# Editing a minibinder against an actinomycete WYL domain protein

A tryptophan sits on a strand of the target, a WYL domain-containing protein from Actinomycetes, next to a helix with exposed hydrophobic side chains. A 70-residue minibinder is modelled against this site. All structures and binding effects described here are computed, and none is an experimental finding.

Target: MRWVIDAVAKVTIDAPVDGLEPIDSPVVNIGVLGELARACLLGRRVEFKHSQRNGATKDRRVDPLAMVNTVRRWYLVAFDVDTDDWQTYRVDRISDVAVSQMPIRSHTFPGPSVDEWVTRQLSAGWQQVTATVRVHATVDTVQRWVAPAWGAIEQETTRTTIVHAGAESYESIARWLLLLQADIEVLEPNELRTAFVHVAQQAARAAQPG

Starting binder: SEAYELAVIIQEEGDIDDVLVLVMKENGLVVYMEKYRVNRSDPESRRVLEEIRREIEEIARRYGIELRRR

In silico complex, binder last:
């Protein structure tokens, strides 16, 4: 029996029960996610392979801090012991996880609290492009789709919301915004307008006969 | 803040359901995790799934998380 998991601020299902899949939501291995979460909970050092966009992989050795789910993507926030710096990793790019018996080290945070630092890192640390749009929907409606880690939202009027979005590409931002099923006005930049045109052209091609 | 989030992740492979339950603070600090594996071809699978559901409800109560329809 399916019960509706609707009381949780964030609920993640890798394969939607109704057959709906987010187009730009990568599949996350539940085993990887579980091992990383266990390491965070137990305070243990982790080693893993991290794939980059060009297909190359790098071995990483980290002291994990937090797991964040935003817009159907999972992130690991961790201190990379080899680069001696805090990093944010996409979990869908992680494989070959090995949880060490070694406890994590104490690491200095750049801000006054872990909560503030993690929030700033999730807002800034892996976004390649940003955009600002007006969405013709209430702030409450938009807030269900735009987690603070991916961008900031602010009420403009009782019926419109300003969204400061970030993602890996303008086409990702465009596809995500279309899921809101609300009228959208691009305020900046022009590259997002171009991305919407490309998405529209893809849709038109799919509709063309033979 | 003091608020918590509950995530239930279900991955199906053949007749096997892997279930991961996480509780995190809003900033992602993990405070609870549990894993379950359910074989749907097992005659007891329905009972086991009901037990997992009750465990999730108990964990939600423990961390003050309201389970509501959306």
């Amino acid at each position: 029996m399916r019960w509706v998991i609707d009381a949780v601020a964030k609920v993640t299902i890798d394969a939607p029960v109704d057959g709906l899949e987010p187009i730009d939501s990568p599949v996350v291995n539940i085993g990887v996610l579980g091992e990383l979460a266990r390491a965070c909970l137990l305070g243990r050092r982790v080693e893993f392979k991290h794939s980059q966009r060009n297909g190359a992989t790098k071995d990483r050795r980290v002291d994990p801090l937090a797991m964040v789910n935003t817009v159907r993507r999972w992130y690991l926030v961790a201190f990379d012991v080899d680069t001696d710096d805090w990093q944010t990793y996409r979990v869908d790019r992680i494989s070959d996880v090995a949880v060490s018996q070694m406890p994590i080290r104490s690491h200095t945070f750049p801000g006054p609290s872990v909560d503030e630092w993690v929030t700033r890192q999730l807002s800034a640390g892996w976004q390649q492009v940003t955009a600002t749009v007006r969405v013709h929907a209430t702030v409450d409606t938009v807030q269900r789709w735009v987690a603070p880690a991916w961008g900031a939202i602010e009420q403009e009027t009782t019926r419109t919301t300003i969204v400061h979005a970030g993602a890996e590409s303008y086409e990702s931002i465009a596809r995500w915004l279309l899921l809101l099923q609300a009228d959208i006005e691009v305020l900046e930049p022009n590259e997002l307008r171009t991305a919407f045109v490309h998405v529209a052209q893809q849709a038109a091609r799919a509709a063309q006969p033979g | 803040s003091e608020a918590y989030e509950l995530a239930v992740i279900i991955q199906e492979e053949g007749d096997i359901d892997d279930v991961l339950v996480l509780v995190m603070k809003e900033n992602g600090l993990v405070v609870y995790m549990e894993k379950y594996r359910v074989n749907r071809s097992d005659p007891e699978s329905r009972r086991v799934l009901e037990e997992i559901r009750r465990e999730i409800e108990e964990i939600a109560r423990r961390y003050g998380i309201e389970l509501r329809r959306r």

At the start, the binder's first two strands cover the tryptophan, target W74, along with target I30, L33, G34 and A37 on the helix. Its third strand reaches target C40, L41 and M67, and its own helix rests against target W3. Each variant is built on the current lead and compared with it, and edits always refer to binder residues.

## V19I, G28S and V30I

With V19I, G28S and V30I, the modelled interface deteriorates sharply. In the lead, binder V19 only grazes target I30, while G28 makes a backbone hydrogen bond with target M67 and V30 rests against target C40, L41 and M67. All three side chains grow, but the variant has no reliable placement, so crowding is only a guess. The starting design remains the lead.

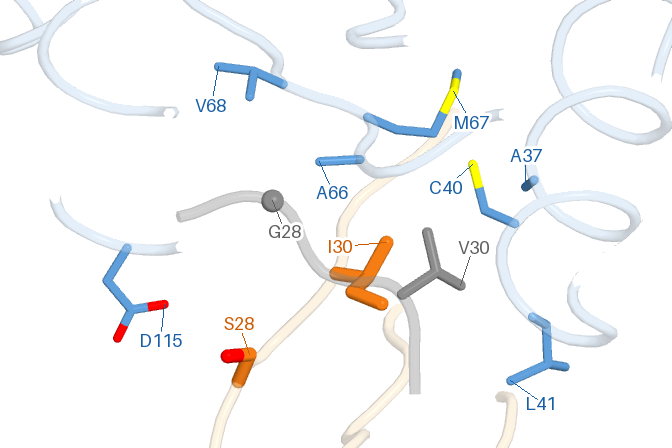
V30I and G28S are laid onto the earlier pose near target C40, L41 and M67, with old side chains gray, new ones orange and target residues blue. Only one of the repeated predictions is pictured each time, with dashes for its possible hydrogen bonds; the text counts only contacts that most of the models share.

## E5G, I9V and D18E

E5G, I9V and D18E are predicted to be tolerated, with essentially no net change. The pose shifts, and glycine gives up the contact of binder E5 with target K10. The smaller V9 still covers target I30 and L33, and the longer E18 still meets target I30. Keeping the helix covered may explain the tolerance. The edits are not retained.

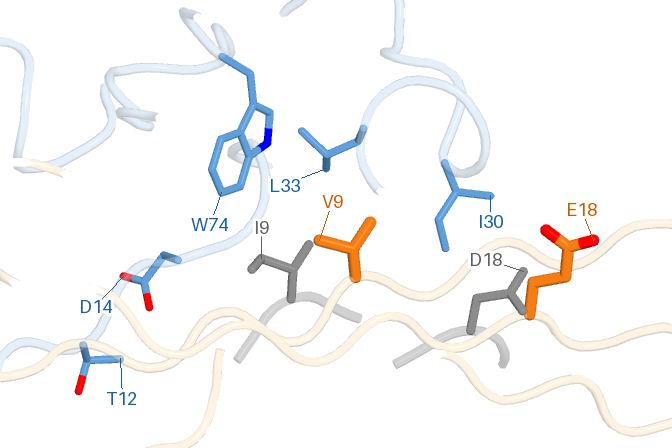
I9V and D18E are shown with target I30, L33 and W74.

## E5R and L6V

After E5R and L6V, predicted binding is about unchanged. Binder position 5 reverses its charge and trades target K10 for a light touch on N69. Position 6 stays peripheral, brushing target V8 and A9 instead of V11. The pose moves, and binder M24 loses target M67. The contact with target K10 again looks dispensable, and the lead stays.

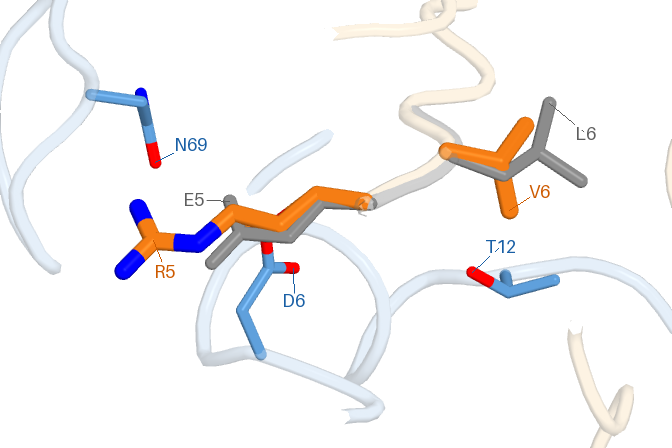
E5R and L6V are shown near target D6, T12 and N69, with the old binder laid onto the new pose.

## L20Y, L29Y and R70Y

L20Y, L29Y and R70Y are predicted to be severely damaging, and no dependable pose emerges. In the lead, binder L20 lies against target I30, L33 and G34, L29 meets target L65 and V114, and R70 hydrogen bonds to the backbone of target D6. A ring may fit poorly where L20 approaches the helix, but no edit is isolated. All three are discarded.

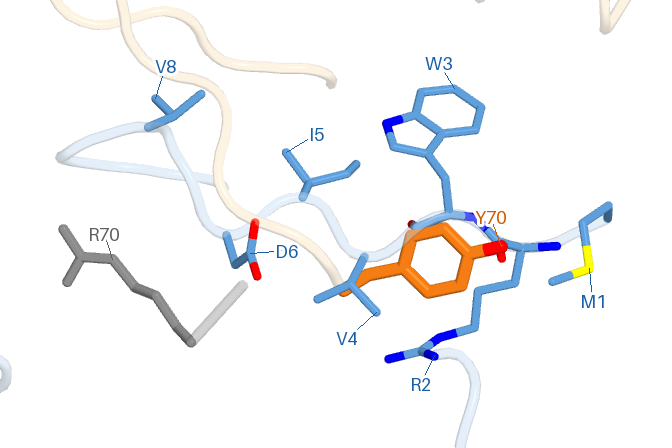
R70Y is laid onto the earlier pose beside target residues M1 to D6 and V8.

## E5D, V19Y and L20H

E5D, V19Y and L20H greatly reduce predicted binding, leaving the binder's placement uncertain. The first two alter the binder's contact with target K10 and a marginal one with target I30. The third puts a polar ring where leucine covers target I30, L33 and G34, plausibly a poor match for that nonpolar surface. The lead is unchanged.

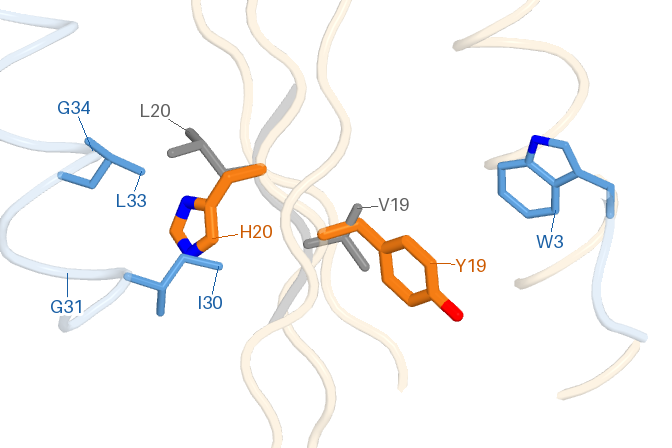
L20H and V19Y are laid onto the earlier pose near target I30, L33 and G34.

## L6V, G28S and V30I

With L6V, G28S and V30I, the modelled interface improves. In a shifted pose, binder S28 preserves the backbone hydrogen bond with target M67 and adds contact with V114, which glycine did not reach. Binder I30 holds target C40 and L41, although both it and binder M24 lose target M67. Binder M33 gains target A37, while V6 skims target A7 and A9 to V11.

The same G28S and V30I fared badly alongside V19I, so their effect appears to depend on context. This variant becomes the current lead, carrying all three edits.

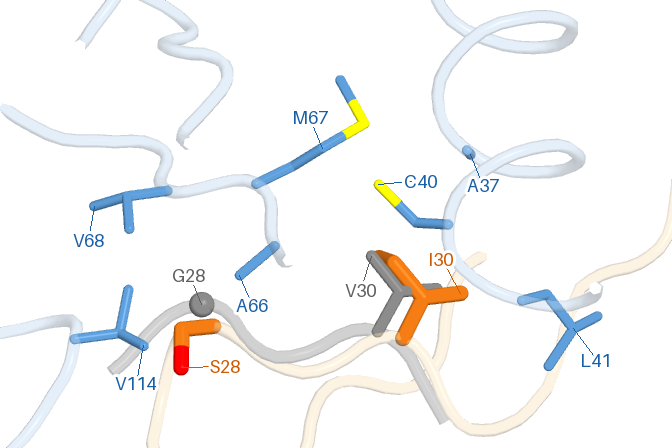
V30I and G28S are shown with target C40, L41, M67 and V114.

## E5R, L29Y and V31A

E5R, L29Y and V31A are predicted to impair binding severely. In the current lead these positions make only light contacts: binder E5 with target A9 and K10, L29 with target L65, A66 and V114, and V31 with target L41. The variant cannot be placed reliably, and such faint contacts do not explain why. It is set aside.

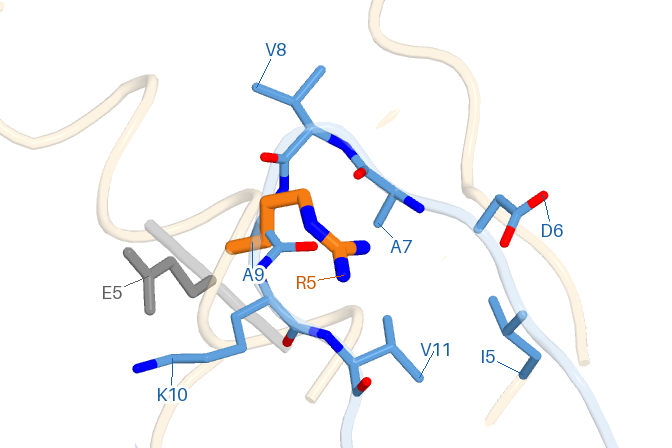
E5R is laid onto the earlier pose beside target residues I5 to V11.

## D18N and E57R

The pair D18N and E57R is far inferior by the score and yields no trustworthy pose. Binder D18 on the second strand lies against target I30, whereas E57 on the helix has no stable target contact. Both edits make the binder more positive, but the contacts do not show whether that matters. Neither is kept.

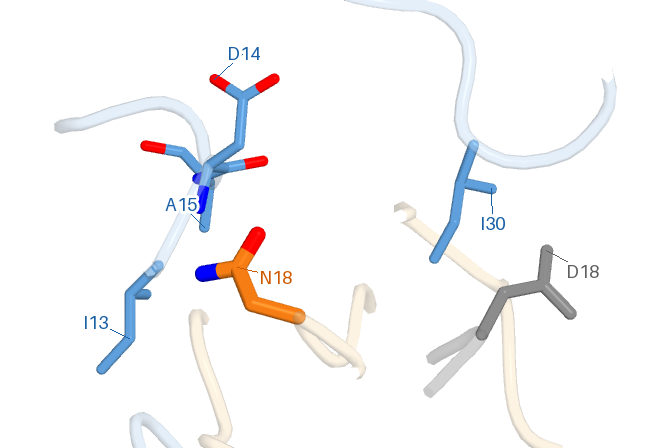
D18N is laid onto the earlier pose near target I13, D14, A15 and I30.

## E12N and Y32I

Following E12N and Y32I, predicted binding falls steeply and the pose is unresolved. In the lead, binder E12 only brushes target M1 and R2, and Y32 only brushes target L41. Removing a charge and an aromatic ring might disturb the binder's own sheet, since the interface offers little explanation. The lead stands.

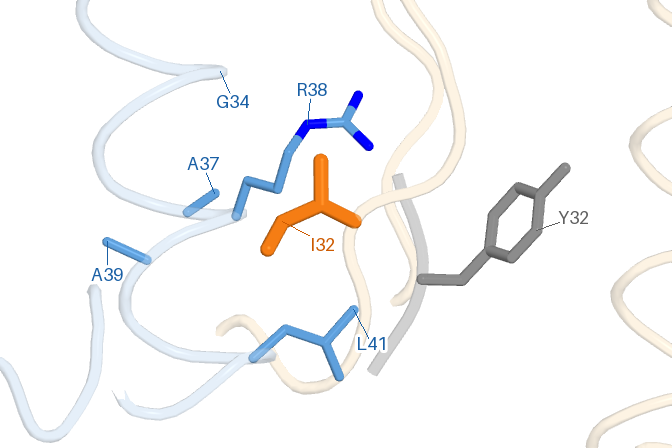
Y32I is shown near target A37, R38 and L41.

## V8Y, L20H and I65A

V8Y, L20H and I65A are predicted to do heavy damage, with no convincing placement. Tyrosine adds bulk where binder V8 lightly meets target I5, V11 and I13, and alanine trims the side chain that rests on target A9. Histidine again replaces the leucine over the target helix. Every ring tried at binder position 20 accompanies a large loss, though always with other edits. The variant is dropped.

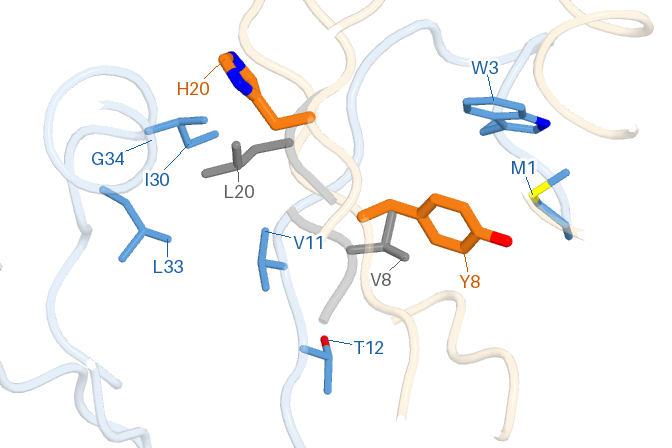
V8Y and L20H are shown with target V11, I30, L33 and G34.

## E5Y, D18V and Y32L

Under E5Y, D18V and Y32L, the modelled interface deteriorates greatly. The pose shifts, binder Y5 finds no lasting contact, and binder M33 loses target L41. V18 still meets target I30 and L32 still grazes target L41, so the size of the loss is not well explained. Both variants that remove binder D18's charge, and both that replace Y32, fare poorly. The lead is retained.

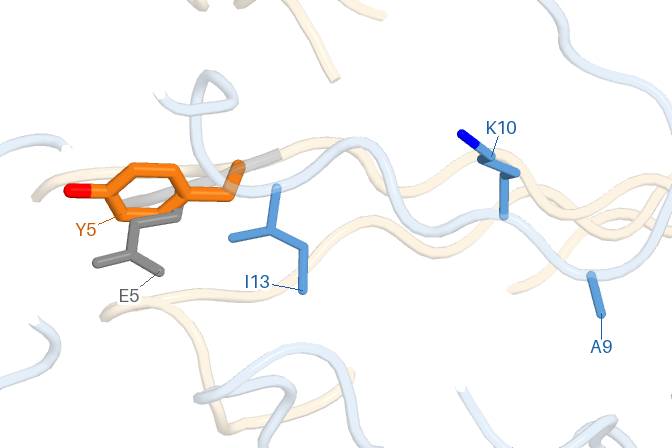
E5Y is shown near target A9, K10 and I13.

## V6T, M24K and L67E

V6T, M24K and L67E strongly reduce predicted binding, and the model settles on no pose. Each makes a hydrophobic position polar or charged. Binder V6 lies lightly along target A7 and A9 to V11, L67 has no persistent contact, and M24 covers target W74. Lysine may suit that indole less well than methionine does, though the other edits could contribute. None carries forward.

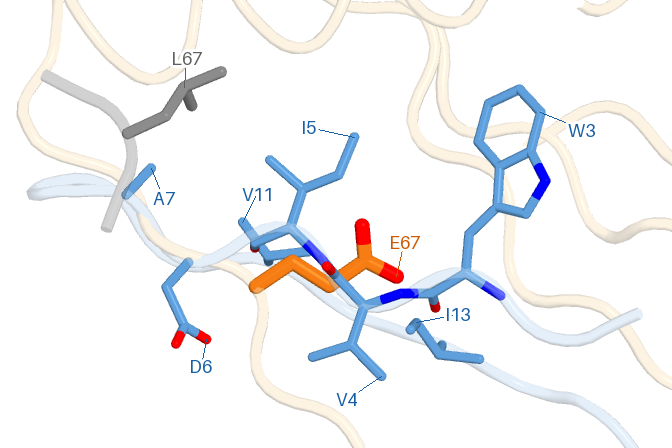
L67E is laid onto the earlier pose near target residues W3 to A7.

## E5D, Q11A and I30V

E5D, Q11A and I30V are predicted to impair binding. Binder Q11 hydrogen bonds to the backbone of target V28 and I30, and alanine keeps only the nonpolar contact with target I30. Binder V30 touches target A37 and C40 but loses L41, while D5 settles against target A9. The lost hydrogen bonds and reduced cover of target L41 are both plausible costs. The lead stays.

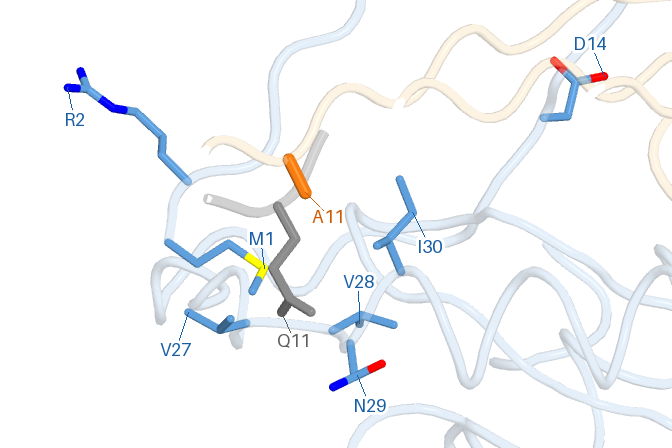
Q11A is shown with target V28, N29 and I30.

## L20V, M33S and L49M

With L20V, M33S and L49M, predicted binding is reduced and the pose shifts. Binder V20 keeps target I30 and G34 but no longer reaches L33. Binder S33 keeps target A37 and makes a backbone hydrogen bond to R38, but gives up methionine's contacts with target G34 and L41. Position 49 stays off the interface. The shorter side chains probably cover too little of the helix, and the variant is not adopted.

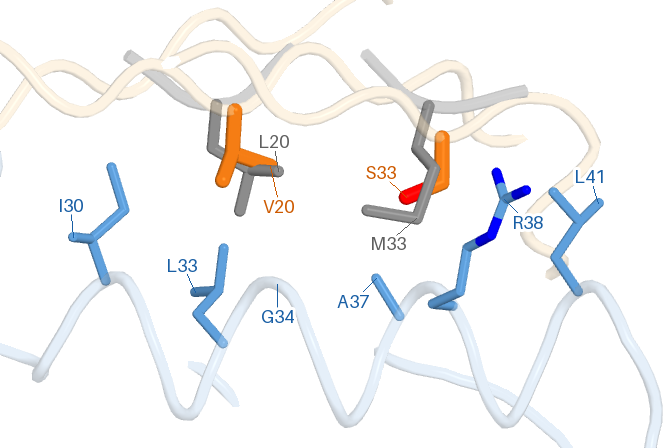
M33S and L20V are shown along target I30, L33, G34, A37, R38 and L41.

## Y4L, I65M and E66L

The variant with Y4L, I65M and E66L is inferior by the score. In an altered pose, binder position 4 exchanges a slight contact with target A9 for slight ones with V4 and I5. M65 loses isoleucine's hold on target A9, and L66 just reaches target W3. These glancing contacts seem not to make up for the displacement. The lead is unchanged.

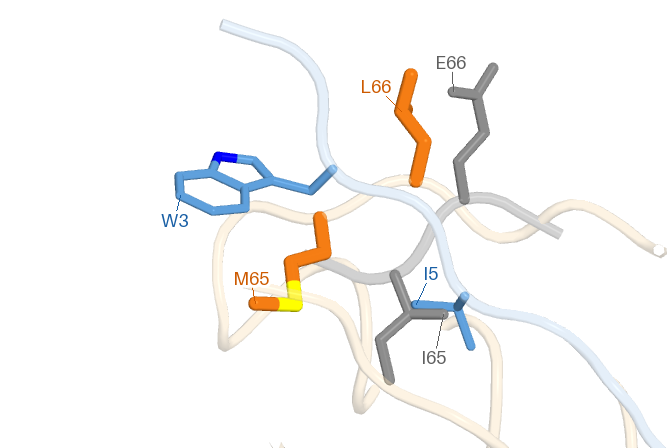
E66L and I65M are shown near target W3 and I5, with the old binder laid onto the new pose.

## L29Y, E57R and I65V

L29Y, E57R and I65V are predicted to be advantageous. Where binder L29 only grazes target L65, A66 and V114, tyrosine sits firmly against all three. R57 stays away from the target, and V65 loosens the contact with target A9.

The broad ring filling a nonpolar patch is the likeliest gain, although it is not isolated. L29Y and E57R each appeared in heavily impaired variants, so their companion edits or the background may have caused those losses. All three edits enter the current lead.

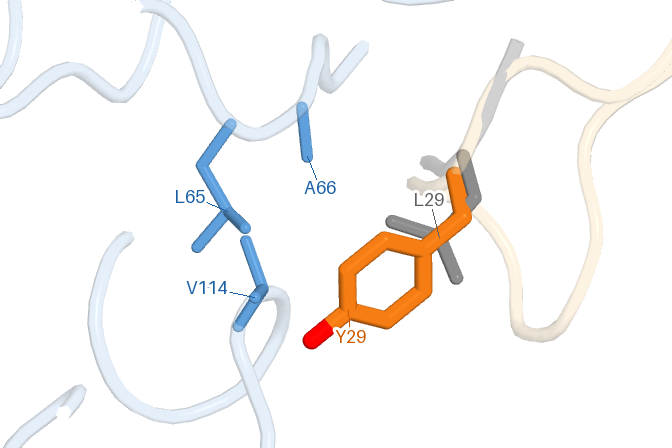
L29Y is shown with target L65, A66 and V114.

## E5Q and V19I

With E5Q and V19I, predicted binding is improved. Binder position 5 trades a faint contact with target K10 for a closer one with V11, and a neutral amide may sit more comfortably than a carboxylate beside that valine. Binder I19, like V19, only grazes target I30. V19I is thus acceptable here despite the earlier loss with G28S and V30I, a difference the contacts do not explain. Both edits are kept.

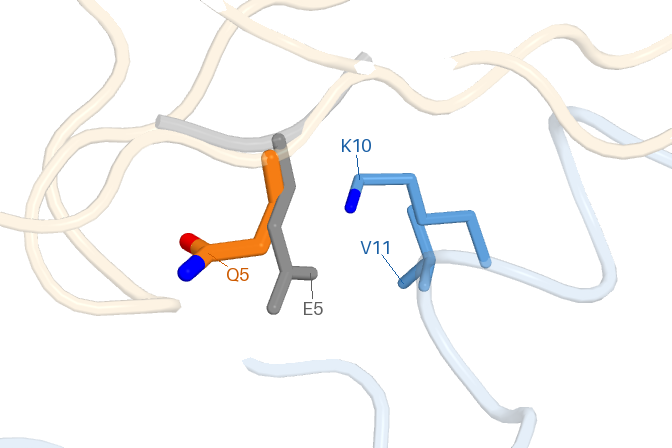
E5Q is shown with target K10 and V11.

## The final design

This last lead is the best design overall, carrying E5Q, L6V, V19I, G28S, L29Y, V30I, E57R and I65V. Its predicted binding is greatly improved over the start, and its interface is modelled with confidence.

Final binder: SEAYQVAVIIQEEGDIDDILVLVMKENSYIVYMEKYRVNRSDPESRRVLEEIRREIREIARRYGVELRRR

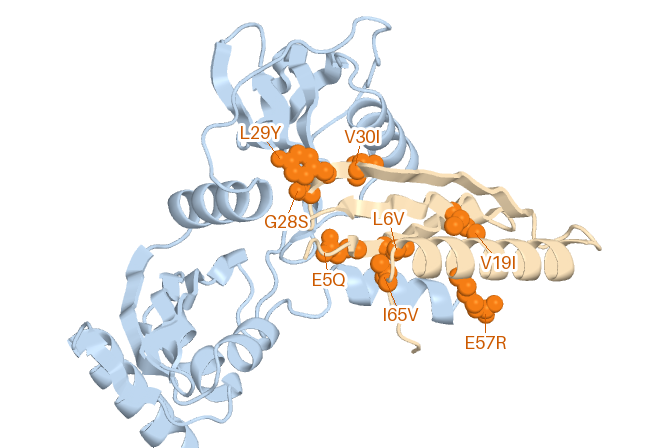
The final complex shows the target in pale blue and the binder in pale orange, with side chains that differ from the start as orange spheres.

## What this target wants

The predictions favor hydrophobic cover along the target helix from I30 to L41, supplied by binder I9, L20, I30 and M33. Leucine suits position 20, and positions 30 and 33 appear to need enough length to reach target L41. Target W74 is covered by the nonpolar binder A7, L22 and M24.

At the sheet edge, the favored design has a small serine at binder position 28, bonded through its backbone to target M67, and an aromatic residue at 29 over target L65, A66 and V114. Polar anchors flank the site, with binder Q11 bonding to the backbone of target I30 and binder N27 to target D115. Binder R53 and I56 rest on target W3, and a neutral Q5 meets target V11.

The predictions argue against rings at binder position 20, shortening 20 and 33 together, a charge at 24, removing Q11's amide or D18's charge, and replacing Y32. Each of these cautions comes from combined edits, and the same edit can fare very differently in different company.